Researcher: The target is acyl carrier protein. Where does our nanobody sit on it?

Modeller: On a helical surface and the neighbouring loops, where acidic and hydrophobic side chains mix. All structures and outcomes here come from computation, with nothing measured.

Researcher: The target sequence is MDELKQIFSSVTGMKVEDINDNISRDNNDDVWDSFAHLMLISEIEDKLKIKFTMEEVEGIRNFKQLNDIAAKKRG

Our first template, numbered sequentially rather than by an antibody scheme, is QVQLVESGGGLVRTGGSLRLSCAASGSISSKRAEKWYRQAPGLQREWIATILPYGRVYYASSVEGRFTGSRENEETVYLYLNNLEPEDTAVYYCEVLDFSRRRSYWGQGTQVTVSS

Structure prediction before any mutation:
Amino acid sequence: MDELKQIFSSVTGMKVEDINDNISRDNNDDVWDSFAHLMLISEIEDKLKIKFTMEEVEGIRNFKQLNDIAAKKRG
Amino acid sequence: QVQLVESGGGLVRTGGSLRLSCAASGSISSKRAEKWYRQAPGLQREWIATILPYGRVYYASSVEGRFTGSRENEETVYLYLNNLEPEDTAVYYCEVLDFSRRRSYWGQGTQVTVSS
């Protein structure tokens, strides 16, 4: 959980304390744009040793979804 | 100021193989992604592969298992096309996504023609 927020903060520049389930690509499109999204996916896969499917990469629109999917893949 | 050049296209028979390359002539950040697309005459451009910054590659279902994307150095990314079919005939384009500049760059495309 906190490790994911740290990765998210590093990629987007958002402070960890400001990251919550309502953060989305729609309401934060200046920092969670398409470039940041690809970097985020890559960093998470590398650091947390998980793999997203293409459907998941395209379908993740907010932090809740990101966190839920990452948690399921970690077990 | 960044110029991308795709190369390696050509005429090949069904079942054949080609290696496409995409090379940058300017400065691009070390944090980047690359995508490959193709466009057949009269059709919409089709995404076929994305190479993530740490090298993981996603493929469209139409090419998965036949095509392999690889970033083998900071200057060049490759797309290996195997078991080619006439339906793979298209102009192939690369896109480089520069995370630092939040910009993408495109090449002019390279023609792949697969004969029966």

What does lysine in place of the binder's Tyr54, in CDR2, do?

Modeller: The predicted effect is positive. Tyrosine hydrogen-bonds to target Glu43 and lies against Asp46. Lysine forms salt bridges with both and keeps the backbone hydrogen bond to target Ser42. Binder Lys31 loses its own bridge to Glu43, but a positive charge between these acids seems worth it. This becomes the template.

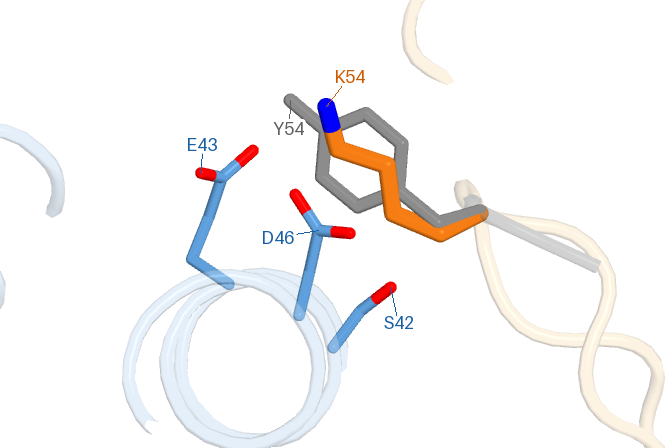
Lysine (orange) replaces Tyr54 (gray) beside target Ser42, Glu43 and Asp46 (blue). Throughout, dashed lines are the polar contacts of just the one model drawn; only those that persist from model to model count as bonds in the text.

Researcher: What about leucine in place of Pro53, tryptophan for Arg56 and valine for Tyr58 in CDR2, with methionine for Phe99 in CDR3?

Modeller: That mutant is expected to be a far weaker binder, and cannot be placed reliably. In the template, Arg56 and Tyr58 both bond to target Glu45 and the Phe52 backbone. Losing those polar groups may matter, but no replacement can be singled out.

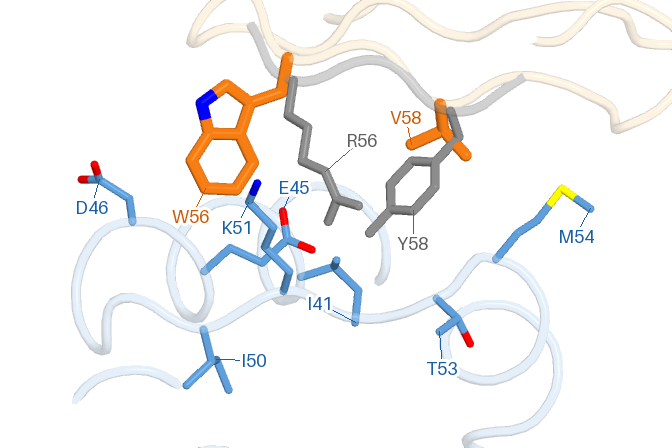
Trp56 and Val58, laid onto the template's pose, are shown near target Glu45, Lys51 and Met54.

Researcher: And histidine in place of Pro53 alone?

Modeller: The predicted effect is strongly negative. Proline rests against target Met39 and Ser42. Histidine keeps the Met39 contact and hydrogen-bonds to Ser42 and Glu43, so contacts don't explain the drop. Proline's rigid ring may shape the loop.

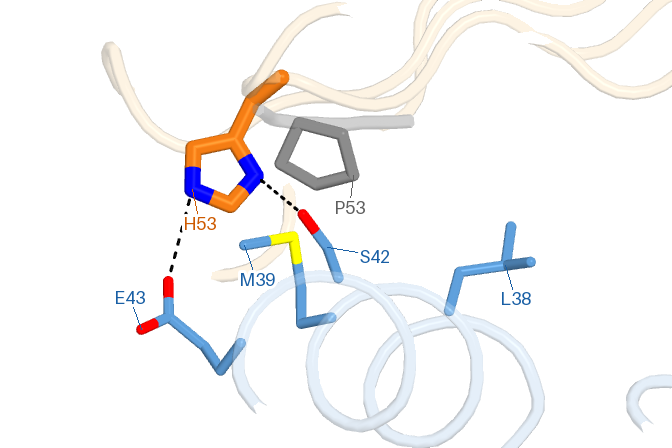
Histidine replaces Pro53 near target Met39, Ser42 and Glu43.

Researcher: Take proline in place of Lys31 and threonine for Glu34 in CDR1, plus glycine for Lys54 and leucine for Phe99.

Modeller: A weaker binder is expected. Pro31 still meets target Met39, Leu99 keeps phenylalanine's hydrophobic partners, and position 34 has no lasting contact either way. Gly54 loses the salt bridges, while binder Pro53 and Arg56 lose some packing. The missing charge is a plausible cause, though not isolated.

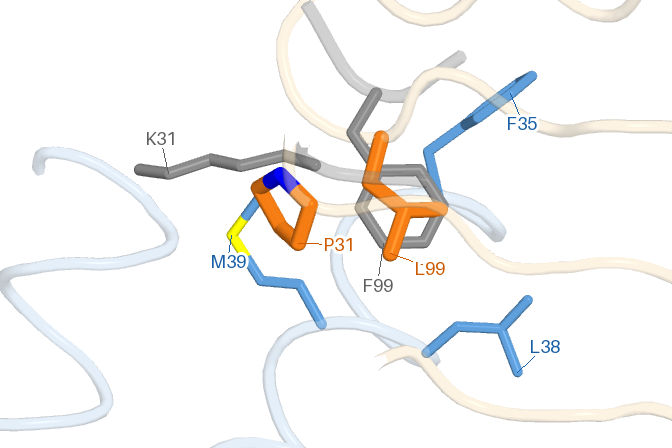
Leu99 and Pro31 are shown with target Phe35, Leu38 and Met39.

Researcher: How does serine in place of Tyr58 fare?

Modeller: Its predicted effect is negative. Serine stays against target Met54 and hydrogen-bonds to its backbone, but loses Glu45, Phe52 and Val57, and neighbouring contacts shift. It is probably too small to cover this patch.

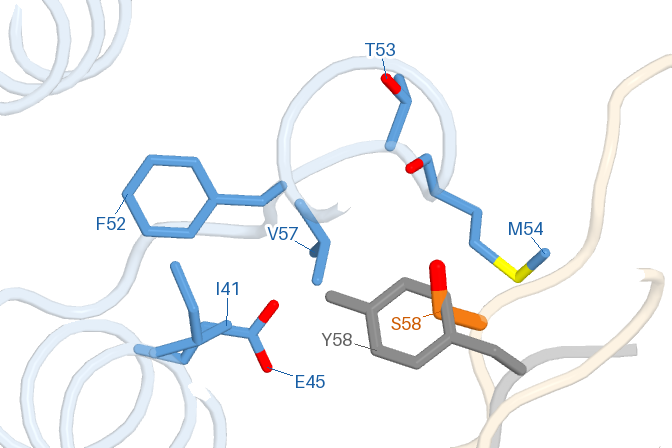
Serine replaces Tyr58 near target Glu45, Phe52, Met54 and Val57.

Researcher: Consider lysine in place of Ala33 in CDR1, phenylalanine for Tyr59 in CDR2, and serine for Arg102 and arginine for Ser104 in CDR3.

Modeller: We expect a much weaker binder, with no dependable binding position. Of the original residues, only Arg102 has a firm contact, a salt bridge to target Asp33. Its loss is one suspect, and crowding from lysine near target Leu38 is another.

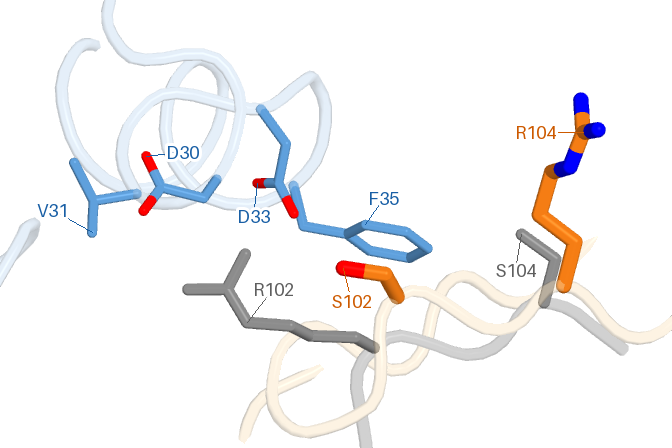
Ser102 and Arg104, laid onto the template's pose, are shown near target Asp33 and Phe35.

Researcher: What about serine in place of Pro53?

Modeller: The predicted effect is sharply negative. Serine loses target Met39 and only grazes Ser42, while binder Lys54 loses its hold on Ser42 and Glu43. Since both histidine and serine fare badly, proline probably helps position the loop.

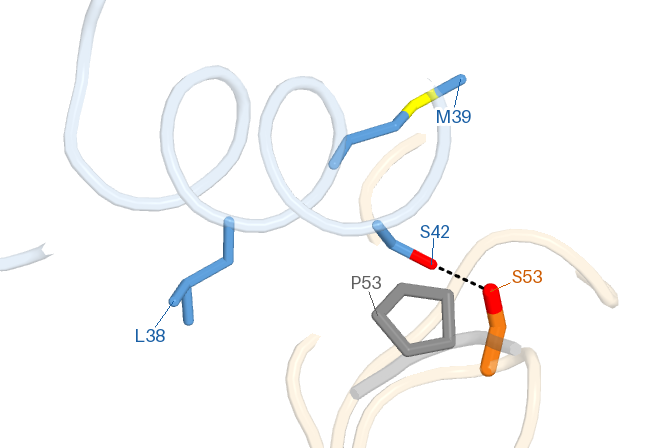
Serine replaces Pro53 near target Leu38, Met39 and Ser42.

Researcher: Suppose we put lysine in place of Arg56, leucine for Tyr58, proline for Arg102 and leucine for Arg103.

Modeller: This is expected to be a far weaker binder, and its placement is uncertain. Lysine keeps the charge, but may not reproduce arginine's bonds to target Glu45 and Phe52. The ring at 58 and the charge facing target Asp33 also go, so the cause is unresolved.

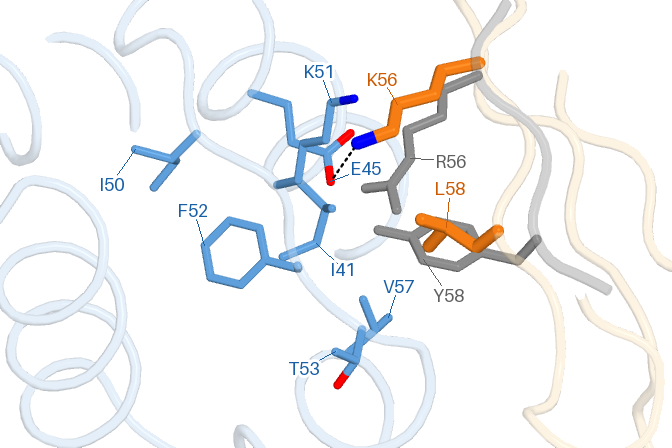
Leu58 and Lys56 are shown with target Glu45, Lys51, Phe52 and Val57.

Researcher: And methionine in place of Phe99 by itself?

Modeller: A stronger binder is expected. Phenylalanine contacts target Phe35, Leu38 and Met39, whereas methionine keeps only Phe35 and Leu38. That doesn't explain the gain, though a flexible hydrophobic chain may fit more easily than a rigid ring. Met99 joins Lys54 in the template.

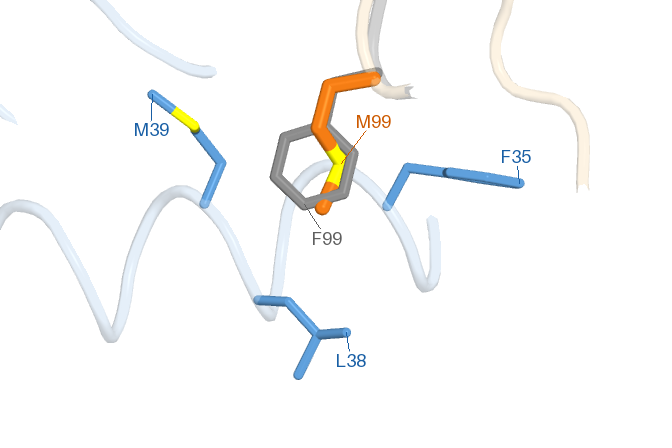
Methionine replaces Phe99 beside target Phe35, Leu38 and Met39.

Researcher: What of glycine in place of Arg56, arginine for Tyr58, asparagine for Arg102 and threonine for Arg103?

Modeller: The predicted effect is heavily negative, and no trustworthy arrangement emerges. The arginines that pair with target Glu45 and Asp33 disappear, and a charge replaces the ring against Met54 and Val57. Any of these could contribute.

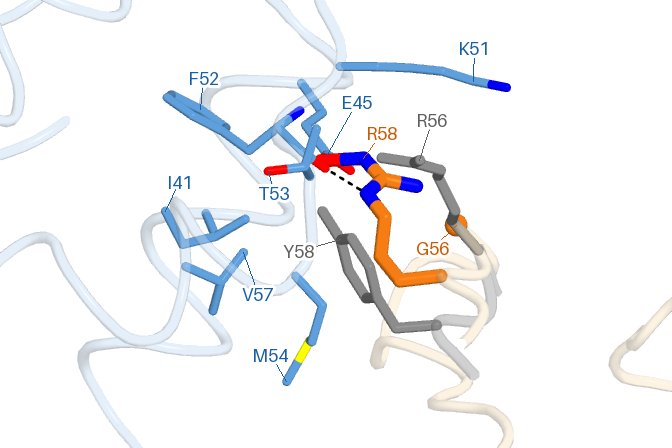
Arg58 and Gly56 are shown with target Glu45, Lys51, Met54 and Val57.

Researcher: How about only leucine in place of Arg102?

Modeller: That alone gives a much weaker expected binder, with no reliable placement. Arginine bridges to target Asp33 and lies against Phe35. Leucine could offer hydrophobic contact but no charge, which suggests the salt bridge helps anchor CDR3.

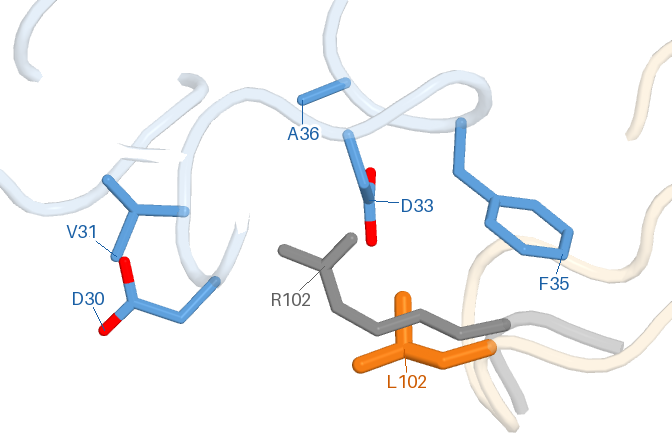
Leucine replaces Arg102 near target Asp30, Asp33 and Phe35.

Researcher: And arginine in place of Ser100, in the same loop?

Modeller: The predicted effect is about neutral. Neither residue keeps contact with the target, so the added charge apparently has no partner. The template stays.

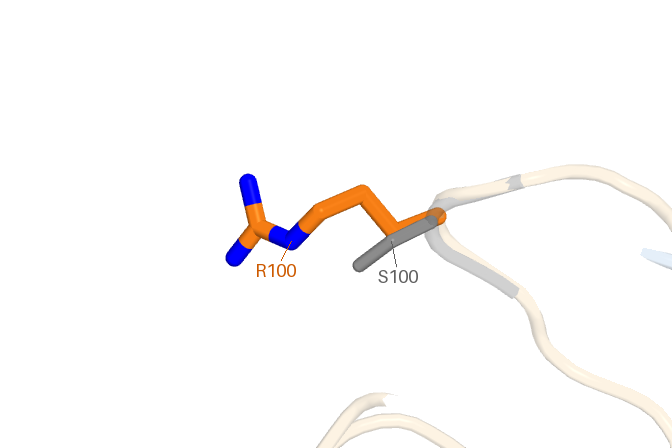
Arginine replaces Ser100, with no target residue close enough to draw.

Researcher: What does serine in place of Thr50, in CDR2, do?

Modeller: It is expected to make a far weaker binder. Neither residue consistently touches the target, so contacts offer no explanation. Threonine's methyl group might support the surrounding structure.

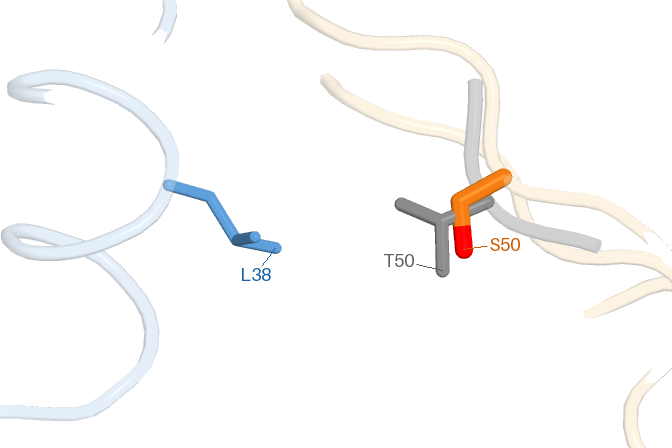
Serine replaces Thr50, with target Leu38 nearby.

Researcher: Take isoleucine in place of Lys31, phenylalanine for Tyr58, leucine for Met99 and arginine for Ser100.

Modeller: Together, their predicted effect is positive, and all enter the template. Ile31 keeps the contact with target Met39, now with a wholly hydrophobic side chain. Phe58 gives up tyrosine's hydrogen bonds but still covers target Thr53, Met54 and Val57. Leu99 keeps Phe35 and trades Leu38 for Met39, while Arg100 has no steady partner.

Meanwhile, binder Pro53 loses Met39, and Lys54 loses its backbone bond to Ser42 and nears the like-charged target Lys47. Better hydrophobic fit may outweigh this, but no single replacement can take the credit.

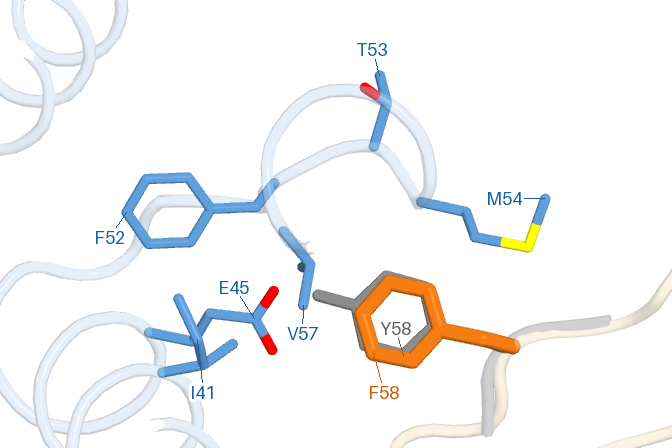
Phenylalanine replaces Tyr58 near target Glu45, Thr53, Met54 and Val57.

Researcher: What about tryptophan in place of Tyr59?

Modeller: The mutant is expected to be a weaker binder. Tyrosine just brushes target Met54, and tryptophan makes no lasting contact, a difference too small to explain much.

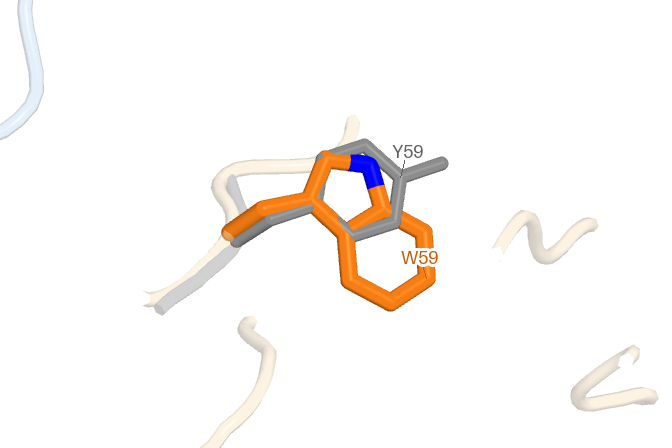
Tryptophan replaces Tyr59, with no target residue close enough to draw.

Researcher: And phenylalanine in place of Leu97, in CDR3?

Modeller: The predicted effect is strongly negative. Phenylalanine keeps leucine's contact with target Phe35 and also reaches Leu38, so lost contacts aren't the reason. The ring may be too bulky here.

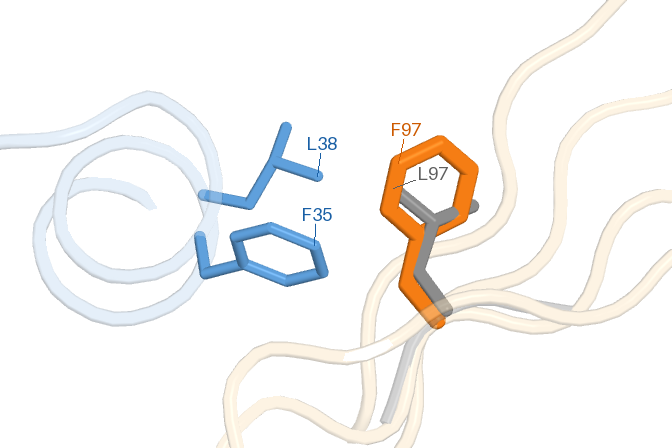
Phenylalanine replaces Leu97 beside target Phe35 and Leu38.

Researcher: Which design is best overall?

Modeller: The template with Ile31, Lys54, Phe58, Leu99 and Arg100. It has a confidently modelled interface and is expected to be a far stronger binder than the start: QVQLVESGGGLVRTGGSLRLSCAASGSISSIRAEKWYRQAPGLQREWIATILPKGRVFYASSVEGRFTGSRENEETVYLYLNNLEPEDTAVYYCEVLDLRRRRSYWGQGTQVTVSS

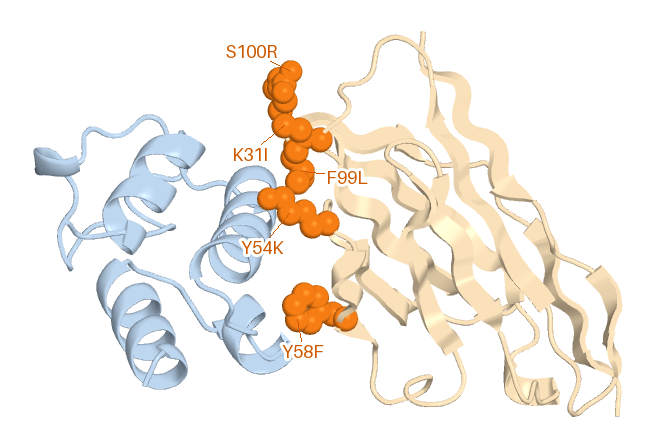
The final complex shows the target in pale blue, the binder in pale orange and side chains differing from the start as orange spheres.

Researcher: So what does this target want from a binder?

Modeller: The predictions favor positive charges facing its acids: Lys54 at target Glu43 and Asp46, Arg102 at Asp33, and probably Arg56 at Glu45, though that position never changes alone. They favor moderately sized hydrophobic side chains at binder positions 97 and 99 against target Phe35, with Ile31 and Leu99 meeting Met39. An aromatic ring at 58 covers target Met54 and Val57, apparently without needing a hydroxyl, while framework Trp47 also meets Met54 and Leu52 meets Leu38 and Ser42.

They favor keeping the binder's Pro53, Thr50 and Tyr59, despite their limited contacts. Avoid shrinking position 58, enlarging 97 or removing the charge at 102, and don't assume that extra contacts mean stronger predicted binding.